Scientist: A lysine on one of the target's helices lies among all three binding loops of our nanobody. The target is a LysR-family transcriptional regulator from Bacillota: MNLDYLKSFYVTVKCNSISKAAKQLHLTQPGLSMQIQNLEDEVGAKLLIRSNKGVELTEEGKIVFEHATTMLSIQKNIKRSIKDLEKSKKTLSIVACKSLGEYVLPCSLYTFKEIYTDVGVK

The starting nanobody, our first template, is: QVQLQESGGGLVQAGGSLRLSCAASGSVSSLSLMTWYRQAPGKQREWVATMNSRGGTFYASSVEGRFTLSRDNAKNTVYLQMNSLKPEDTAVYYCNLFGEEDFYWGQGTQVTVSS

Predicted complex (target, then binder):
Amino acid sequence: MNLDYLKSFYVTVKCNSISKAAKQLHLTQPGLSMQIQNLEDEVGAKLLIRSNKGVELTEEGKIVFEHATTMLSIQKNIKRSIKDLEKSKKTLSIVACKSLGEYVLPCSLYTFKEIYTDVGVK
Amino acid sequence: QVQLQESGGGLVQAGGSLRLSCAASGSVSSLSLMTWYRQAPGKQREWVATMNSRGGTFYASSVEGRFTLSRDNAKNTVYLQMNSLKPEDTAVYYCNLFGEEDFYWGQGTQVTVSS
Repeated sequence: MNLDYLKSFYVTVKCNSISKAAKQLHLTQPGLSMQIQNLEDEVGAKLLIRSNKGVELTEEGKIVFEHATTMLSIQKNIKRSIKDLEKSKKTLSIVACKSLGEYVLPCSLYTFKEIYTDVGVK
Repeated sequence: QVQLQESGGGLVQAGGSLRLSCAASGSVSSLSLMTWYRQAPGKQREWVATMNSRGGTFYASSVEGRFTLSRDNAKNTVYLQMNSLKPEDTAVYYCNLFGEEDFYWGQGTQVTVSS
């Protein structure tokens, strides 16, 4: 399942318009239509129908839409969780370096403090 | 950035009606997608109904004809009118908003339909 094609389908439903969705996704209308067609080919069914009121979902489109919120939310949460983990690692590294610096280990935080003090801060 | 508050849940007899509200606050875009989900104890969360940014509505087959979405754009609030309620409609109902790139969830409101 290509998540980029799934997102293109999802944004098209959100905008109720292929032209508005293409603009939001920074795609041409033919490019967006091709991505939706590729998703439909992968699933083996039509998912969208154009109408006078914009777009409508087929019964298969409703099934895909029902799960698309979850799949795209999980993708977003994975990226956020990795970013949050990197922040936690940086915080732990700073705290560990301060503790080791107090016990005169290879990371000489004390040496940097002496340099700033000599510049006249303390 | 966006906060959602569901309300309107409660206890109702089978055949009765309830109206749920999902009020959005914060940096809410007028191009948002608003969706209701529900989850009964021990079951997976299931899709109920969606209103897109232009007022288009989509319903799960289990609720179509009984549930109706409406919107008050001035209040950034979507309503779910639930008629002809059945015991199988008993669940916690959740509101979801998809804005520009992010998904937001409310805390949920309990709906209980007694026989």

Colleague: That is Lys14, numbering each chain sequentially rather than by an antibody scheme. All structures and outcomes here are computed, with the interface judged from predictions rather than measurements.

Scientist: Should threonine 35 to serine with asparagine 52 to glycine count as a gain-of-binding variant?

Colleague: No, predicted binding falls sharply, and no reliable pose emerges. Thr35 only grazes target Phe65, but CDR2's Asn52 hydrogen-bonds to the target's Val13 backbone, which a glycine has no side chain to do.

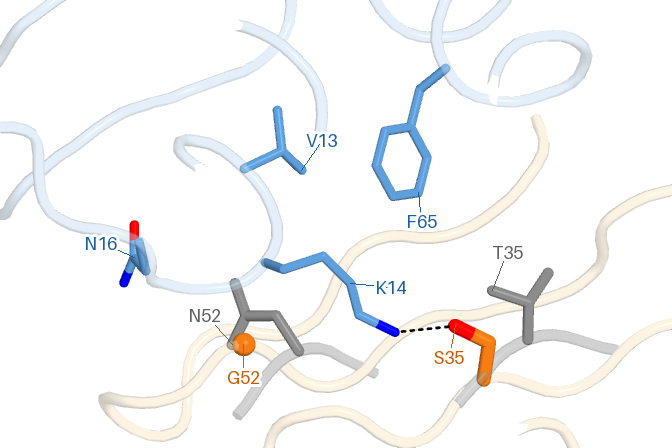
Asparagine 52 to glycine and threonine 35 to serine near target Val13, Lys14 and Phe65, with old side chains gray, new ones orange and the target blue. Here and below, any dashes link polar atoms that lie close in one sampled model; the text goes by what most predictions agree on, which may be fewer bonds.

Scientist: Where does serine 32 to tyrosine with leucine 33 to proline land relative to the template?

Colleague: Far below, with no dependable predicted pose. Leu33 rests against target Tyr10, Lys14 and Phe65. Proline may spoil that packing or bend CDR1, though the bulky tyrosine could contribute.

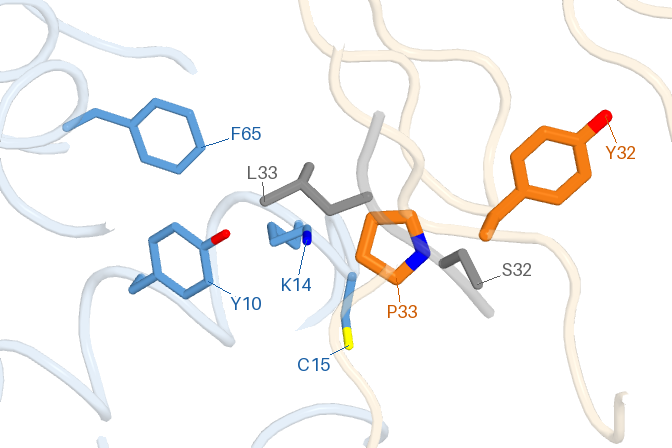
Leucine 33 to proline and serine 32 to tyrosine near target Tyr10, Lys14 and Phe65.

Scientist: Would serine 53 to leucine with phenylalanine 103 to aspartate strengthen the grip?

Colleague: No, the modelled grip weakens greatly and the pose is uncertain. Leucine lacks Ser53's hydroxyl, which can bond to the target's Lys14 backbone. Aspartate puts charge where CDR3's Phe103 covers target Tyr10, Thr69, Leu72 and Ser73, probably a costly exchange.

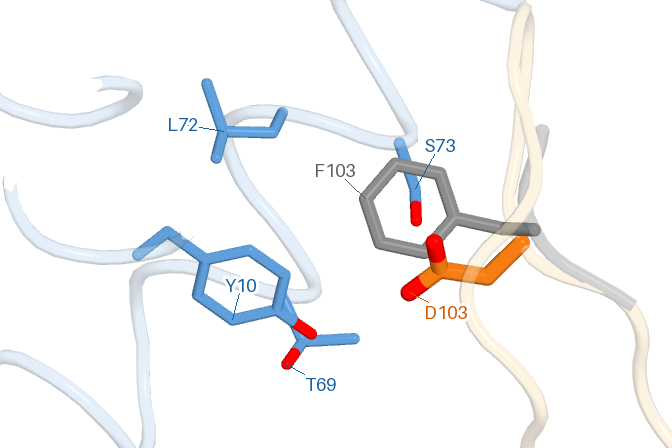
Phenylalanine 103 to aspartate, overlaid on the template's pose, near target Tyr10, Thr69, Leu72 and Ser73.

Scientist: Does phenylalanine 98 to aspartate with phenylalanine 103 to isoleucine impair binding?

Colleague: Yes, predicted binding is impaired. In CDR3, Asp98 gains a hydrogen bond to target Tyr10 and a salt bridge to Lys14, but Ile103 abandons the ring's patch. The polar gains apparently cannot replace aromatic packing.

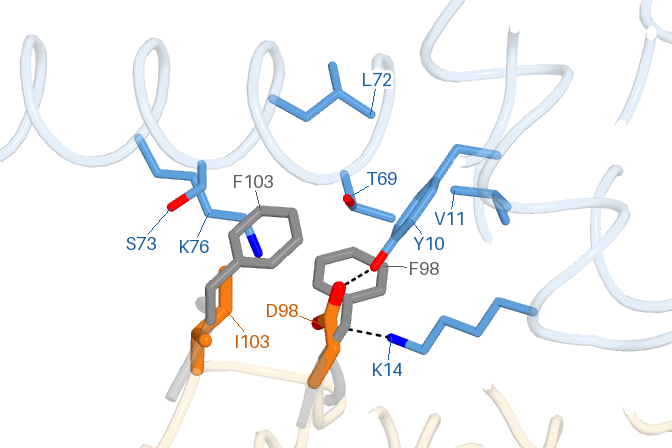
Phenylalanine 98 to aspartate and phenylalanine 103 to isoleucine near target Tyr10, Lys14 and Leu72.

Scientist: Is leucine 33 to alanine with arginine 54 to tyrosine a gain?

Colleague: No, it is a large predicted loss, without a trustworthy pose. Tyrosine removes a positive charge near target Lys20, but alanine is probably too short to fill Leu33's place.

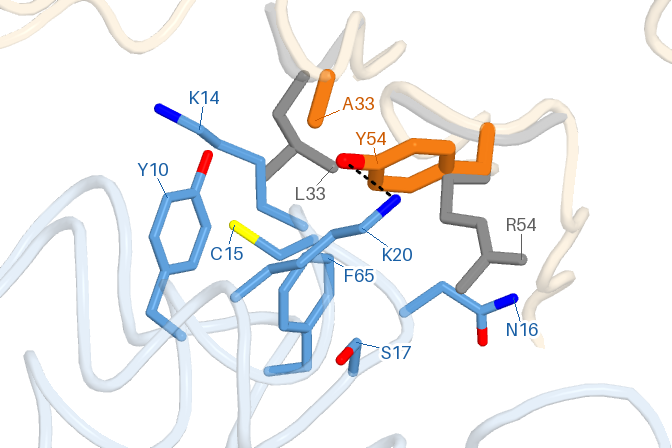
Arginine 54 to tyrosine and leucine 33 to alanine near target Tyr10, Lys20 and Phe65.

Scientist: Where does glycine 56 to arginine with phenylalanine 98 to tyrosine land?

Colleague: Above the template in the predictions, so both mutations carry forward. CDR2's Arg56 forms a salt bridge with target Glu56, where glycine made no lasting contact. Tyr98 keeps a ring against target Tyr10 and Lys14. Either could be responsible.

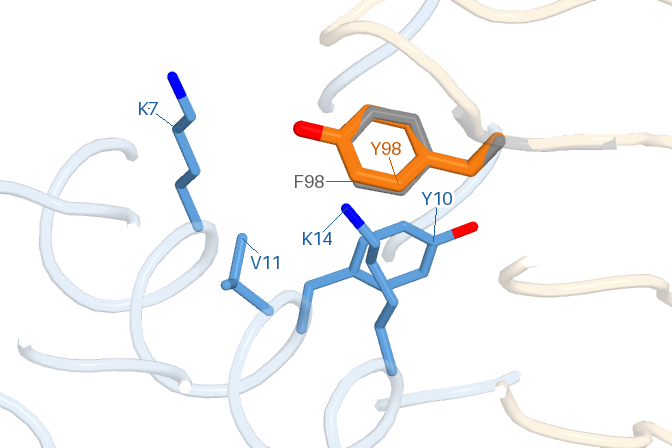
Phenylalanine 98 to tyrosine near target Tyr10, Val11 and Lys14.

Scientist: Would tyrosine 59 to asparagine with tyrosine 98 to threonine tighten the hold?

Colleague: No, the predicted hold is much weaker, with no settled pose. Tyr59 bonds to target Lys62 through its backbone, which asparagine retains, so losing the ring at 98 seems likelier to matter.

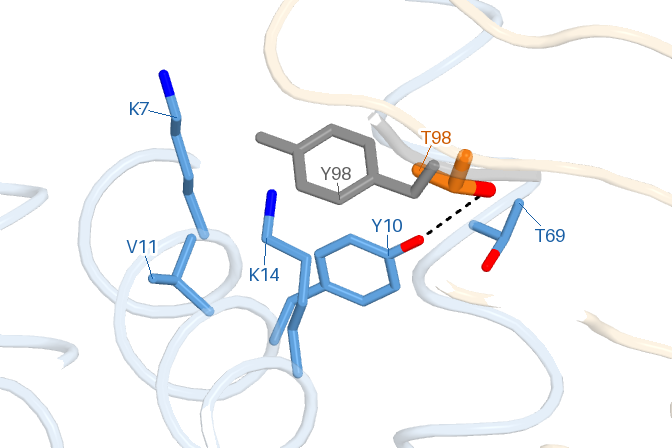
Tyrosine 98 to threonine near target Tyr10 and Lys14.

Scientist: Does arginine 54 to asparagine with tyrosine 98 to leucine hurt binding?

Colleague: Yes, severely in the prediction, which finds no convincing pose. Leucine is hydrophobic but may lack the flat face that suits target Tyr10 and Lys14. Arg54's packing against target Asn16 could matter too.

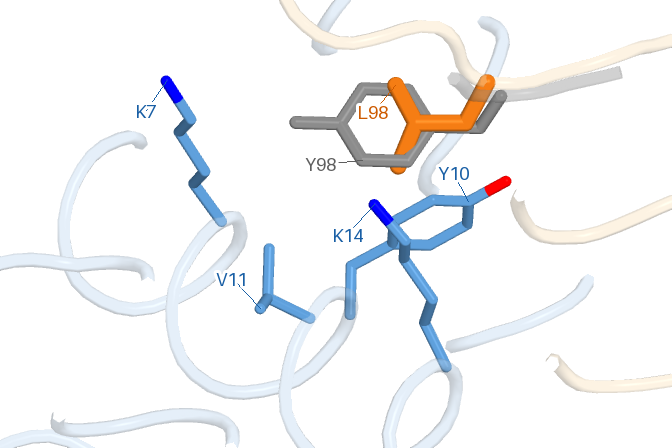
Tyrosine 98 to leucine near target Tyr10 and Lys14.

Scientist: Does phenylalanine 58 to tryptophan with tyrosine 59 to leucine gain binding?

Colleague: No, it is expected to lose binding. The larger ring in CDR2 reaches target Val13 as well as Leu57, but Leu59 loses the backbone bond to target Lys62, perhaps because the backbone shifts.

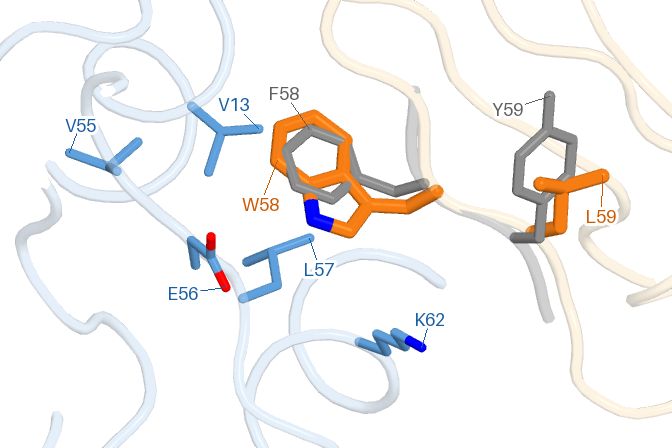
Phenylalanine 58 to tryptophan and tyrosine 59 to leucine near target Val13, Leu57 and Lys62.

Scientist: Where does serine 53 to glutamate with glutamate 101 to aspartate fall?

Colleague: Above the template, as modelled, and it takes over. Glu53 keeps the backbone pairing with target Lys14, packs against Cys15 and adds salt bridges to Lys14 and Lys20. CDR3's Asp101 bridges to target Lys76 as well as Lys7. Both acids plausibly suit this lysine-rich surface.

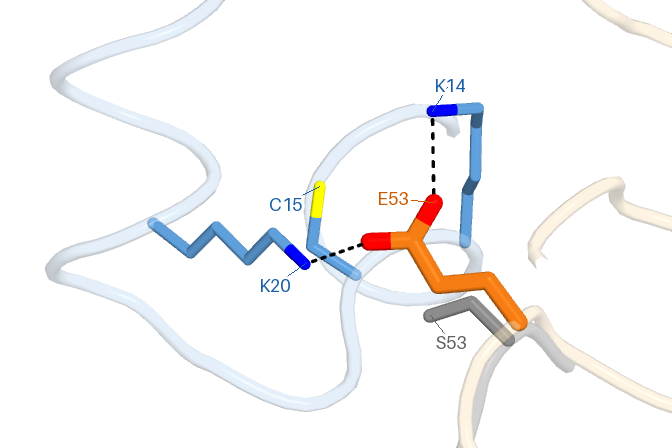
Serine 53 to glutamate near target Lys14, Cys15 and Lys20.

Scientist: Would serine 32 to aspartate with glycine 99 to tyrosine strengthen the grip?

Colleague: Yes, predicted binding strengthens, and both join the template. Previously uninvolved, position 32 now packs against target Lys14, and binder Phe58 regains target Val13. Tyr99 makes no persistent contact, so the contacts leave its role unexplained.

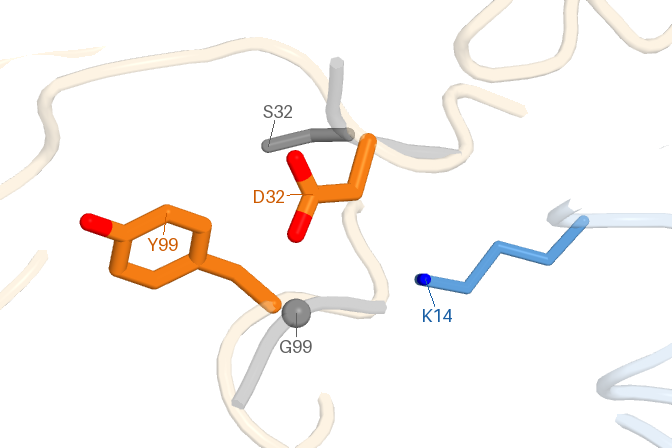
Serine 32 to aspartate and glycine 99 to tyrosine, with target Lys14.

Scientist: Does tyrosine 98 to histidine with phenylalanine 103 to methionine impair binding?

Colleague: Yes, predicted binding drops steeply. His98 hydrogen-bonds to target Tyr10 but loses Val11, while Met103 loses target Leu72 and Lys76. Framework Tyr37 also loses contacts, suggesting the replacements seat the binder less well.

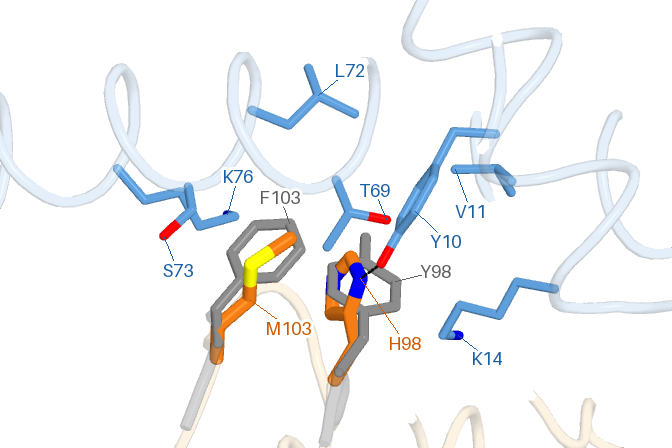
Phenylalanine 103 to methionine and tyrosine 98 to histidine near target Tyr10, Val11, Leu72 and Lys76.

Scientist: Is aspartate 32 to isoleucine with arginine 54 to leucine a gain-of-binding variant?

Colleague: No, the computed loss is large. They still touch target Lys14 and Asn16, respectively, though binder Leu33 leaves target Phe65. The contacts hardly explain so big a drop; hydrophobic groups may suit this polar edge poorly.

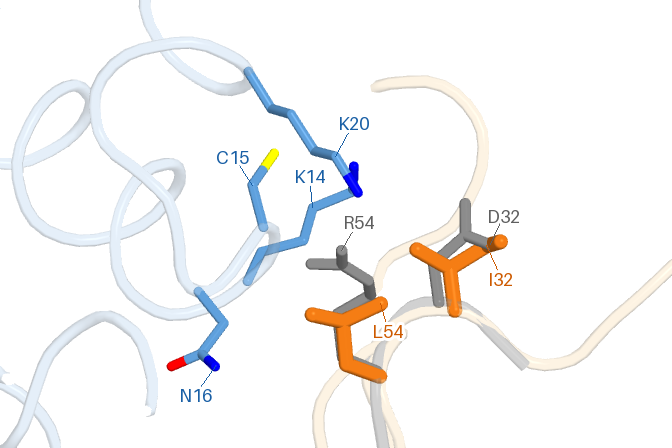
Arginine 54 to leucine and aspartate 32 to isoleucine near target Lys14 and Asn16.

Scientist: Where does aspartate 32 to glutamate with tyrosine 98 to aspartate land?

Colleague: Far below the template in predicted binding. Both form salt bridges with target Lys14, but packing is lost between position 98 and target Val11, and between binder Leu33 and target Phe65. Again, charge pairing seems a poor substitute for the ring.

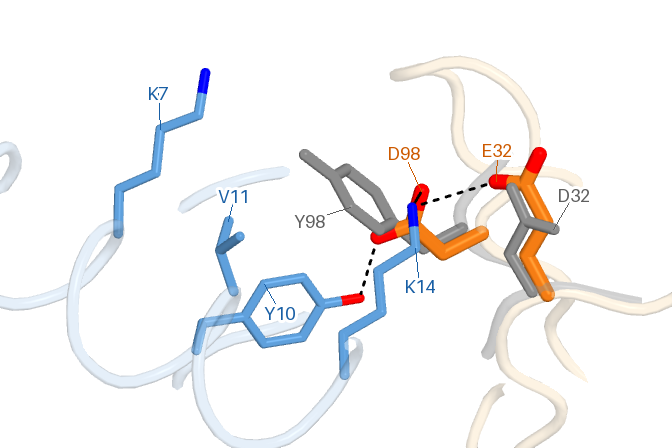
Tyrosine 98 to aspartate and aspartate 32 to glutamate near target Tyr10, Val11 and Lys14.

Scientist: Would serine 29 to threonine with phenylalanine 58 to tyrosine improve the grip?

Colleague: No, predicted binding stays roughly level, and the template stands. Position 29 remains out of steady contact. Tyr58 adds a hydrogen bond to the target's Val55 backbone and packing on Glu56, without evident benefit.

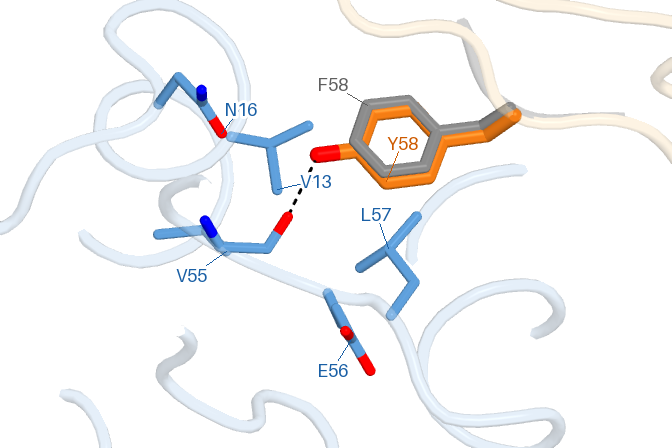
Phenylalanine 58 to tyrosine near target Val13, Val55, Glu56 and Leu57.

Scientist: Does threonine 35 to aspartate with tyrosine 98 to tryptophan damage binding?

Colleague: Yes, the predicted damage is heavy, leaving no credible pose. Aspartate may bury a charge beside target Phe65, or tryptophan may be too large for Tyr98's place. This round cannot separate them.

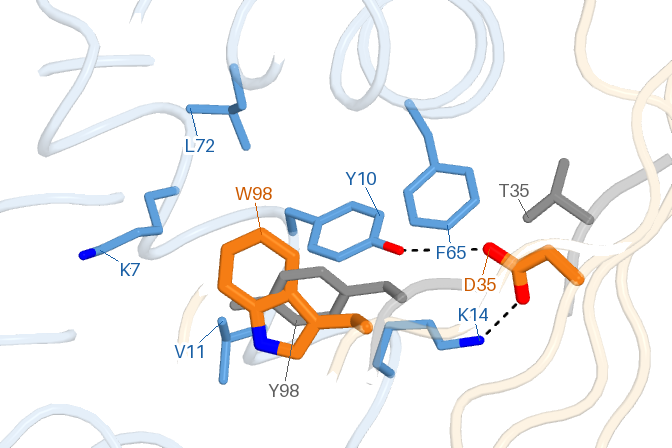
Tyrosine 98 to tryptophan and threonine 35 to aspartate near target Tyr10, Lys14 and Phe65.

Scientist: Which design comes out best overall?

Colleague: The one carrying Asp32, Glu53, Arg56, Tyr98, Tyr99 and Asp101, predicted to bind far better than the start, with a confidently modelled interface: QVQLQESGGGLVQAGGSLRLSCAASGSVSSLDLMTWYRQAPGKQREWVATMNERGRTFYASSVEGRFTLSRDNAKNTVYLQMNSLKPEDTAVYYCNLYYEDDFYWGQGTQVTVSS

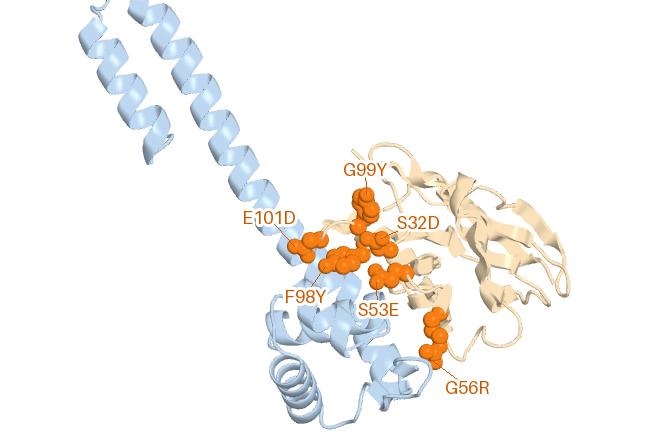
The final complex, with the target pale blue, the binder pale orange and mutated side chains as orange spheres.

Scientist: So what does this target want from a binder?

Colleague: The predictions favor a packed center with complementary charges around it. Binder Tyr98, Phe103 and Leu33 cover the target's Tyr10 and its surroundings, including Lys14, Phe65 and Leu72. Framework Tyr37 and Trp47 hold the target helix bearing Glu66 and Thr69, while binder Asn52 and Tyr59 supply hydrogen bonds and phenylalanine or tyrosine at 58 covers target Leu57.

Around that center, the favored design has acids at binder positions 32, 53 and 101 facing target lysines, and arginine at 56 facing target Glu56. Mutations come in pairs, so individual credit is uncertain. Still, the predictions argue against shrinking Leu33, making Arg54 hydrophobic, or trading the rings at 98 and 103 for aliphatic or charged side chains, even when that buys a salt bridge.